# A minibinder for a bacterial cyclic nucleotide-binding domain-containing protein

Our target is a bacterial protein annotated as containing a cyclic nucleotide-binding domain. The site we are looking at consists mostly of loops, with a few helical residues, and it presents small side chains, exposed backbone and several charges, most of them negative.

Here is the target sequence: MGEEPGQPRLAFVHADDVPWTEVIAQQHADRRVSVHEKFLEWTPERMVVLGRYDPGMVVERHGHASDNLVYVLEGALTVGDRHCPPGTLIVLETGAAFGPLIAGEEGALLFETWAGDVTPVPADKAGYQRLLDERGITRLPNPTFAPPPGVADGLGSGDRWS

And here is our starting minibinder, 76 residues long: GMTPAEVEEFRQELERMRAEVREIKRAAGGTGNYSPAERAFQKRTYLAALRLAAFENGDATSDEFERHVRRLRASQ

Backbone model:
């Protein structure tokens, strides 16, 4: 089916069939706070995930080497100074930067797509460190995970947040 | 890593690219209708700007910046 050259791909992926994988971890005063993702689609041309941000998760200001869409399904994010409740679509053209991203008290559930390279490009590492210090947050080592079989190196590796 | 002269050469290249992007957008008159080549050039320009800013802000090393410049140029 998907093995025949020259045929378009059609695929159906139900989120219940895809495991949560921890992709970012932080130590807050009394608990581990994480981002988990379900990798619904991961090819050289795109990545599509459900992302689950634990309450209080802080992600640094960054951009990407590809177009990125973020849709808030549940909870809320604060992105820079902007409150993003469910139903918010955030559109990042290649080269745009946003953040920091802070998950609300109920966390956030996101639907995200990237049209290519998902590796973040940091835009304010010093500001990120100050924000972590102010909140008593320690970064933990990036969790290790493998891309699906057949995905080329350089797309959404487990070390996206260096 | 990139030398100061190489960084300055890239900065000048980026300014020419930015000028071309401004002309592309002016010609489109706010419609957002761009050819595939125009879209690719805009993306290349925006990414180059983001990478330079990361290097200038101390968010990327000279070696990291050099790799990204090479990758951008190779993706013509």
């Amino acid at each position: 089916m998907g093995e025949e050259p020259g045929q378009p791909r059609l695929a159906f992926v139900h989120a219940d069939d895809v495991p949560w994988t921890e992709v970012i971890a932080q130590q807050h005063a009394d608990r581990r706070v994480s981002v988990h993702e379900k990798f619904l689609e991961w090819t050289p041309e795109r990545m599509v995930v459900l992302g689950r941000y634990d309450p209080g998760m802080v992600v640094e200001r960054h951009g990407h080497a590809s177009d990125n869409l973020v849709y808030v399904l549940e909870g809320a994010l604060t992105v820079g100074d902007r409150h993003c409740p469910p139903g918010t679509l955030i559109v990042l053209e290649t080269g745009a930067a946003f953040g920091p991203l802070i998950a609300g008290e109920e966390g956030a559930l996101l639907f995200e797509t990237w049209a290519g390279d998902v590796t973040p490009v940091p835009a304010d590492k010093a500001g990120y460190q100050r924000l972590l210090d102010e909140r008593g947050i320690t970064r933990l080592p990036n969790p290790t995970f493998a891309p699906p079989p057949g995905v080329a190196d350089g797309l959404g590796s487990g070390d996206r947040w260096s | 890593g990139m030398t100061p002269a190489e960084v300055e050469e890239f900065r000048q290249e980026l300014e020419r690219m930015r000028a071309e992007v401004r002309e592309i957008k002016r010609a489109a008159g706010g419609t957002g209708n761009y050819s595939p080549a125009e879209r690719a050039f805009q993306k290349r320009t925006y990414l180059a700007a983001l990478r330079l800013a990361a290097f200038e802000n101390g968010d990327a090393t000279s070696d990291e910046f050099e790799r990204h410049v090479r990758r951008l140029r190779a993706s013509q």

The structures and binding effects I describe are all computed predictions, and none has been measured.

At the start, the binder's second helix sets K43 against target D67 and T94, L47 against target A65, and L50 against target G63, G95 and V121. In the following loop, binder D59 meets target P122, D124 and K125. In the third helix, binder R71 forms a salt bridge with target D117. Each mutant is made from the best design so far, which I call the template, and is compared with it.

## The binder's loop and second helix

We begin with D59->L, and predicted binding is much weaker. The aspartate rests against target P122, D124 and K125 and forms hydrogen bonds to the backbone of the latter two. With leucine, the binder has no reliable placement on the target. Leucine is similarly branched, but its side chain cannot form hydrogen bonds, which is the likely difficulty.

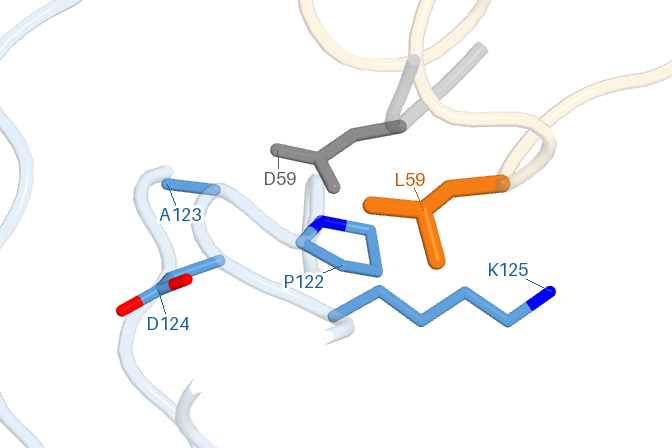
Binder D59->L beside target P122, A123, D124 and K125, with the old side chain in gray, the new one in orange and target residues in blue. Dashes in these pictures mark polar contacts in a single prediction; the description keeps to bonds found in a majority of the models.

With Q42->D, in the second helix, computed binding goes down sharply. The glutamine has no steady contact with the target, yet the mutant's docking becomes uncertain, so contacts do not explain this result. Aspartate may destabilize the helix, or its charge may be unwelcome near an acidic surface.

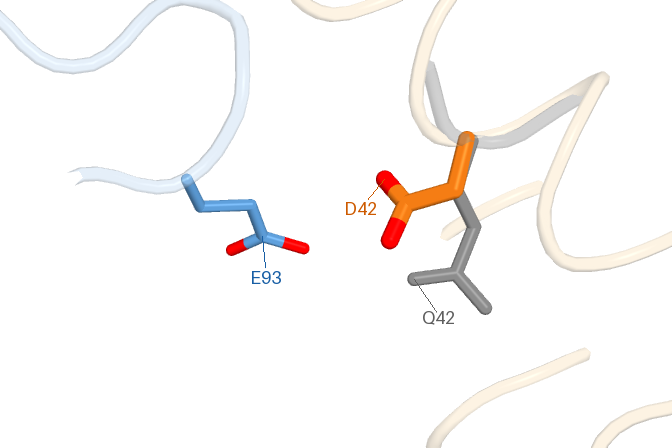
Binder Q42->D, overlaid on the template's pose, with target E93.

Back in the loop, D59->W is predicted to bind far worse. Where aspartate holds the backbone of target D124 and K125, tryptophan yields no dependable complex. Its large ring system is probably a poor substitute for a compact hydrogen-bond acceptor.

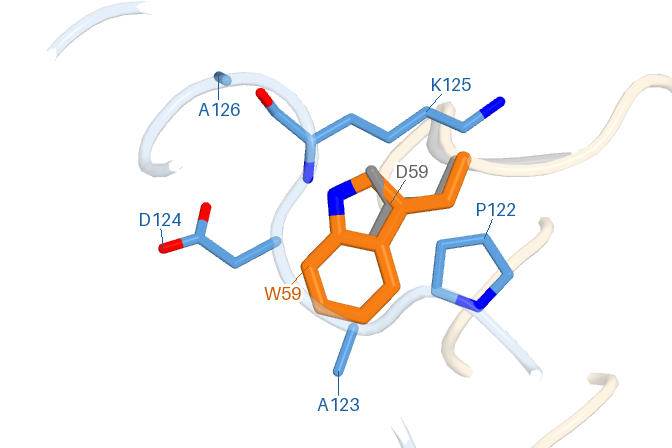
Binder D59->W, overlaid on the template's pose, with target P122 through A126.

What about D59->N? Predicted binding is weaker, though the loss is smaller than with leucine or tryptophan. Asparagine keeps the shape of aspartate and an accepting oxygen, but gives up the charge. The complex is too uncertain to tell us whether the bonds to target D124 and K125 survive, so we can only infer that the charge helps.

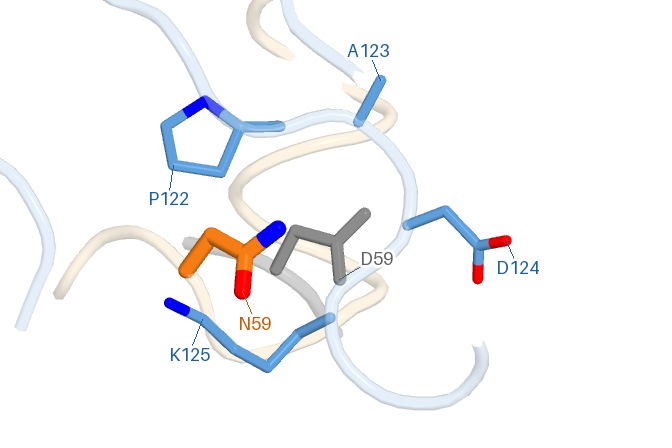
Binder D59->N next to target P122 through K125.

Now take L50->V, in the second helix: the modelled interface deteriorates badly. Leucine lies against target G63, G95 and V121, whereas the valine mutant cannot be placed with confidence. Glycines leave their backbone open to close packing, and valine may be too short to reach it. Its branching near the backbone also suits a helix less well.

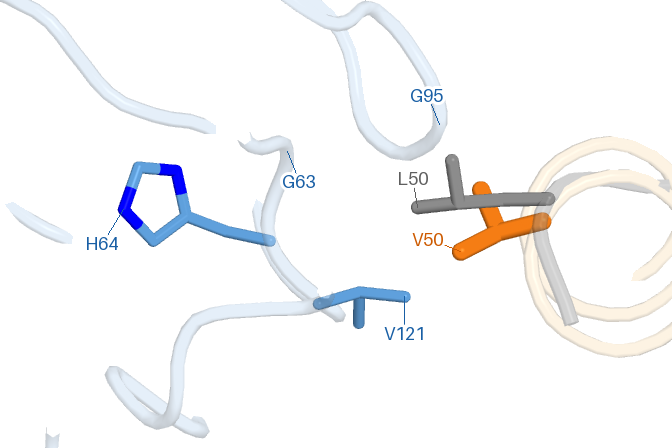
Binder L50->V, overlaid on the template's pose, with target G63, H64, G95 and V121.

At the same position, L50->G makes predicted binding much weaker. The side chain that spans target G63, G95 and V121 is gone altogether, and no trustworthy arrangement emerges. Lost packing and a more flexible helix could both contribute. Our template is still the starting design.

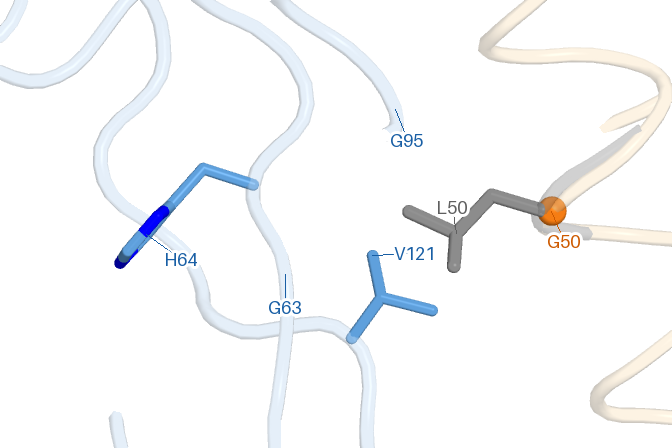
Binder L50->G, overlaid on the template's pose, with target G63, H64, G95 and V121.

One helical turn away we have Y46->R, which is predicted to bind better and becomes the template. Tyrosine only grazes target E93, T94 and G95, and the same is true of arginine. Elsewhere, binder D59 gains contact with target A123, while binder K43 loses target T94 and binder L50 loses target G63. These shifts offer no clear explanation, although a positive charge near target E93 is plausibly helpful.

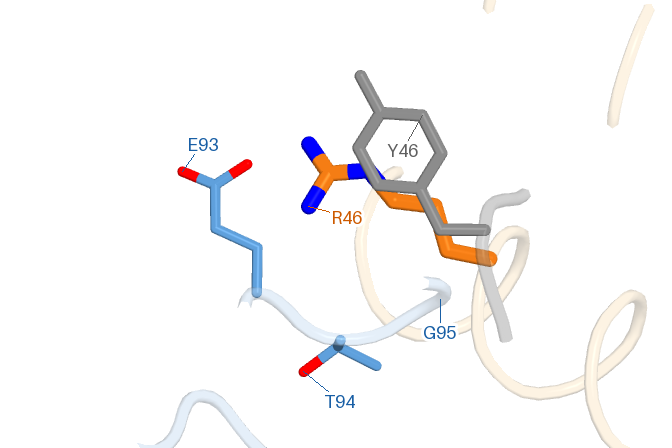
Binder Y46->R beside target E93, T94 and G95.

With that arginine in place, D59->H sends computed binding steeply down. The template's aspartate touches target P122, A123 and D124 and bonds to the backbone of D124 and K125. The histidine mutant has no well-defined position on the target. A bulkier, mostly neutral ring presumably cannot reproduce what the carboxylate does.

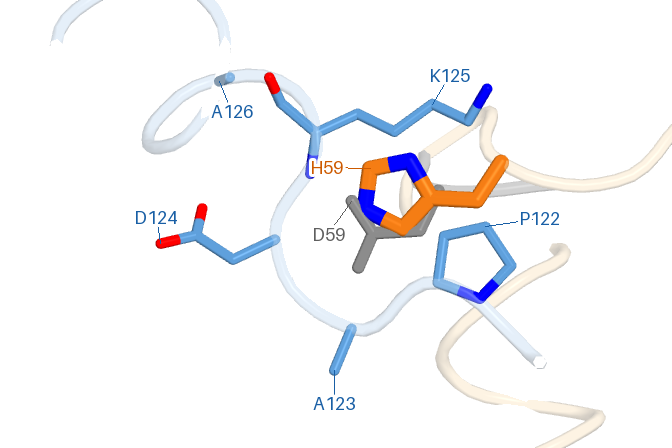
Binder D59->H beside target P122 through A126.

The replacement D59->N, now on the template carrying R46, is predicted to bind worse. This time we can inspect the contacts. Asparagine stays against target P122 and A123 and keeps the bond to the K125 backbone, but it lets go of D124 and bonds to the A123 backbone instead. The neutral amide seems to fit while holding this loop less effectively.

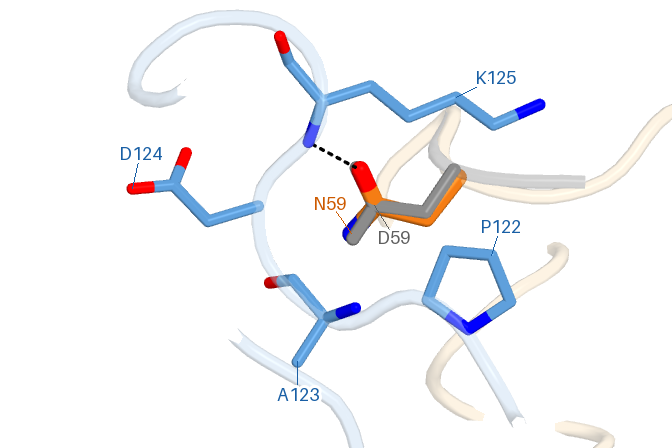
Binder D59->N with target P122, A123, D124 and K125.

## The surface around target V121 and A65

Next comes R51->I, in the second helix. Predicted binding is much stronger, and we carry the replacement forward. Arginine lies against target V121, while isoleucine hardly reaches it. However, binder H68 now settles onto V121, and binder D59 comes close to the like charge of target D124. My reading is that removing a long, charged side chain lets the third helix sit better against this nonpolar valine. The benefit of a replacement may therefore lie in contacts made by other residues.

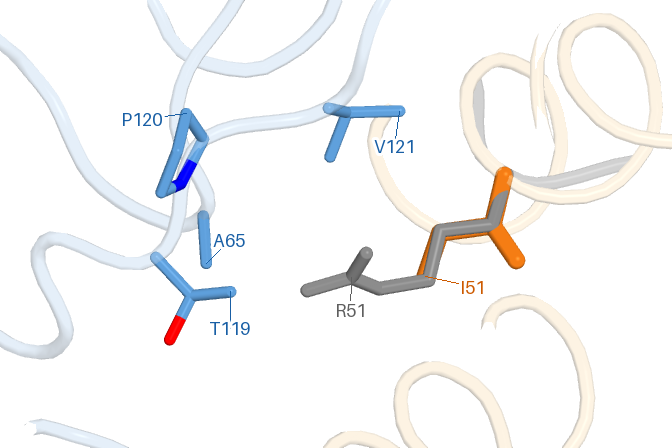
Binder R51->I with target A65, T119, P120 and V121.

With L47->A, the modelled interface improves, and this mutant becomes the template. Leucine touches target A65 and T94, and alanine keeps only A65. Meanwhile, binder K43 regains target T94, and binder L50 adds target G63 and H64. Alanine favors helices, and its small size probably lets its neighbors approach the target more closely.

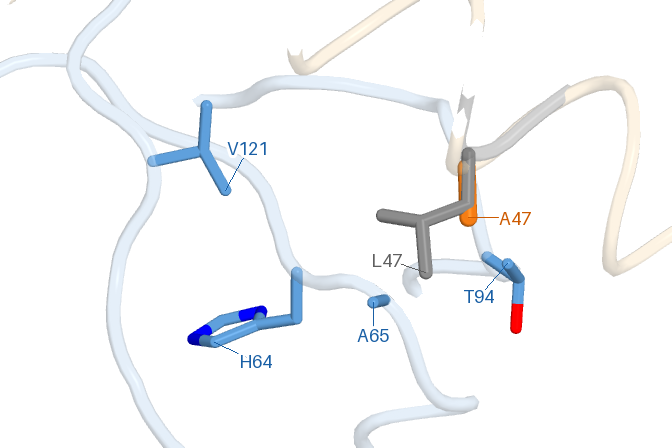
Binder L47->A with target H64, A65, T94 and V121.

On this template, L50->T is predicted to bind far worse. Leucine covers target G63, H64, G95 and V121, but threonine retains only V121. Binder K43 gains packing against target D67, which does not make up the difference. Threonine is short and branched like valine, and polar as well, so the result again suggests a need for nonpolar reach.

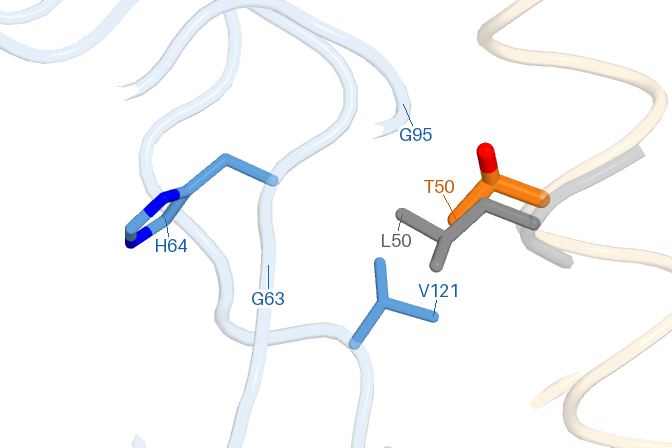
Binder L50->T facing target G63, H64, G95 and V121.

And L50->K? Computed binding drops a long way. In place of leucine's fit against target G63, H64, G95 and V121, we get no reliable docking. Lysine has plenty of length, but it probably brings a charge into a closely packed spot where shedding water is costly.

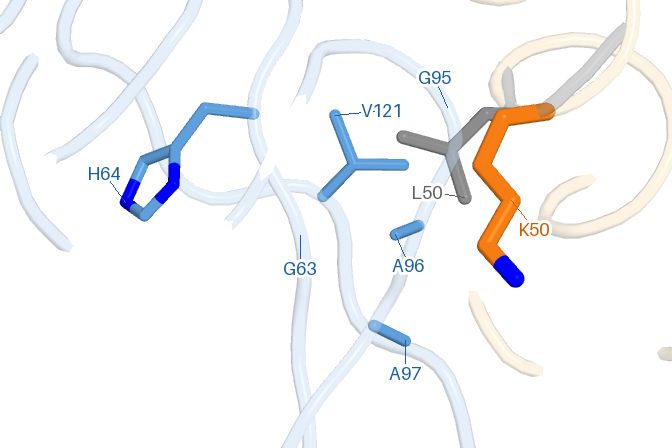
Binder L50->K with target G63, H64, G95, A96, A97 and V121.

## The binder's loop and third helix

We return to the loop for D59->Q, where predicted binding is weaker. Glutamine keeps the packing against target P122, A123 and D124 and avoids aspartate's like-charge encounter with D124. It bonds to the target backbone at both D124 and K125, where the template manages only K125. Its own backbone also bonds to K125, binder E64 forms a salt bridge with that lysine, and binder K43 packs against target D67. These richer contacts do not explain the loss. Perhaps a short, charged acceptor is worth more here than a longer, more flexible neutral one.

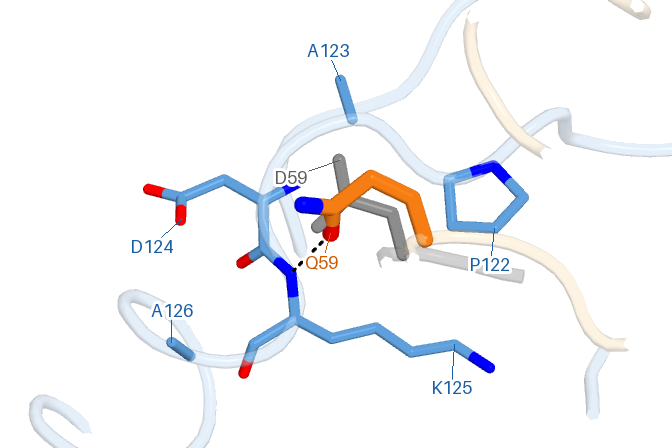
Binder D59->Q alongside target P122 through A126.

In the third helix, D63->S leaves computed binding essentially unchanged, so we keep the template. Neither aspartate nor serine makes a lasting contact with the target, which fits a position that has little to do with this interface.

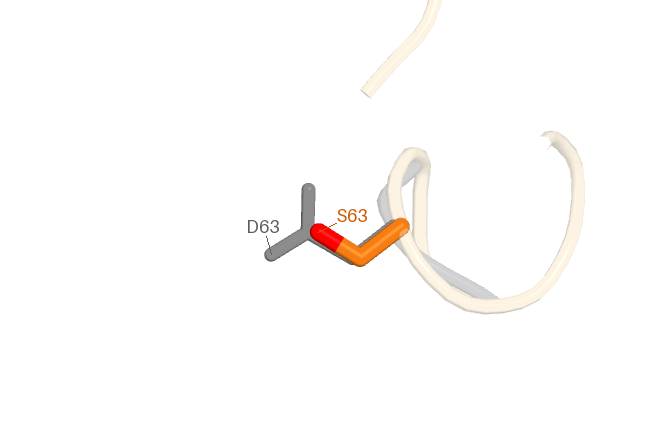
Binder D63->S, with no target residue near enough to be drawn.

For D59->F, the modelled interface deteriorates severely. Phenylalanine touches target P122, A123, D124 and K125, but aspartate's hydrogen bond to the K125 backbone is lost. Taken with leucine and tryptophan, this suggests that covering the target loop with nonpolar surface cannot replace satisfying its polar backbone.

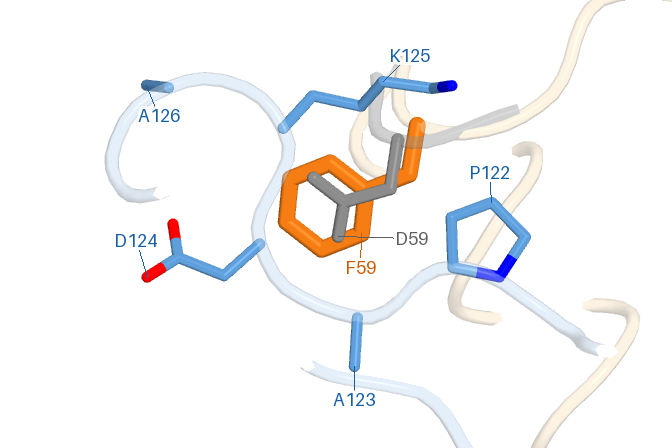
Binder D59->F alongside target P122 through A126.

## The surface around target D67 and T94

The mutant K43->F is predicted to bind worse. Lysine forms a salt bridge with target D67 and leans on target T94, and phenylalanine preserves only the T94 contact. Binder R46 also shifts, giving up the hydrogen bond it makes to the T94 backbone in this template and pairing with target E93. That new salt bridge apparently does not compensate for what is lost.

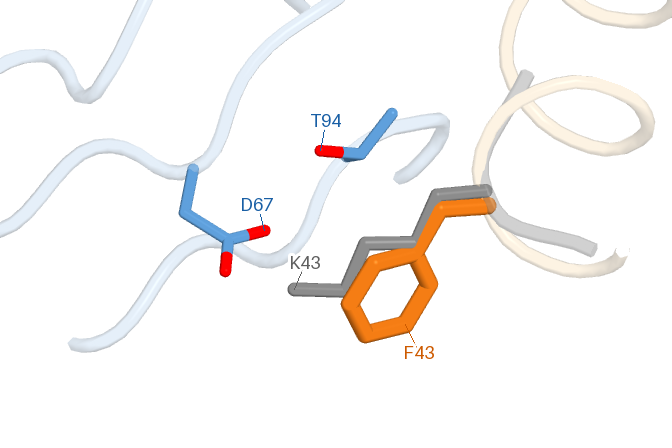
Binder K43->F beside target D67 and T94.

## The interface as a whole

The best design of the series carries Y46->R, L47->A and R51->I, and its predicted binding is much stronger than that of the start.

Here is its sequence: GMTPAEVEEFRQELERMRAEVREIKRAAGGTGNYSPAERAFQKRTRAAALILAAFENGDATSDEFERHVRRLRASQ

This complex is modelled with confidence. Alongside the second helix and loop, the binder's third helix contributes broadly. Its E64 touches target S162, and its R67 forms a salt bridge with target D159. Binder H68 lies on target T119 and V121 and bonds to the P120 backbone, while binder R71 rests against target D117 and T119 and bonds to the G154 backbone.

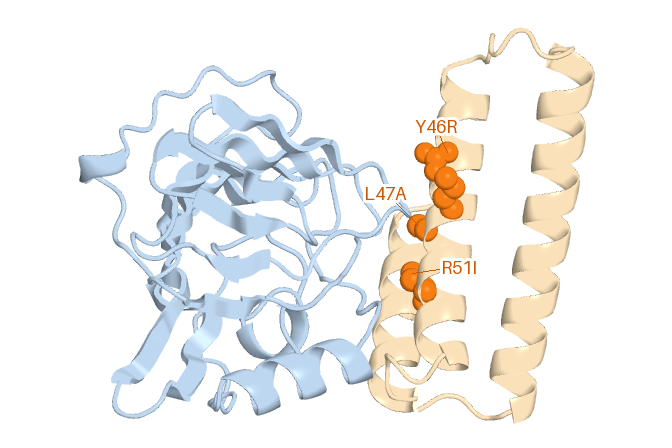
The whole final complex, with the target in pale blue, the binder in pale orange and side chains that differ from the start as orange spheres.

So what does this target want from a binder? The predictions favor leucine at binder position 50, reaching across target G63, H64, G95 and V121, and aspartate at binder position 59, holding the target backbone around K125. Every alternative tried at either position lowers computed binding. They also favor positive side chains on the binder's second helix, with lysine at 43 pairing with target D67 and arginine at 46 bonding to the backbone of target T94.

Nearby, the predictions prefer less bulk on the binder: alanine at 47, against target A65, and isoleucine over arginine at 51, which seems to leave target V121 open to binder H68. The third-helix contacts belong to the modelled interface, but no mutant tests them individually.

On the same predicted evidence, avoid shortening or charging binder position 50, putting aspartate at 42, or trading the lysine at 43 for an aromatic ring. At binder position 59, neutral amides fall short of aspartate, and rings or nonpolar side chains fall much further.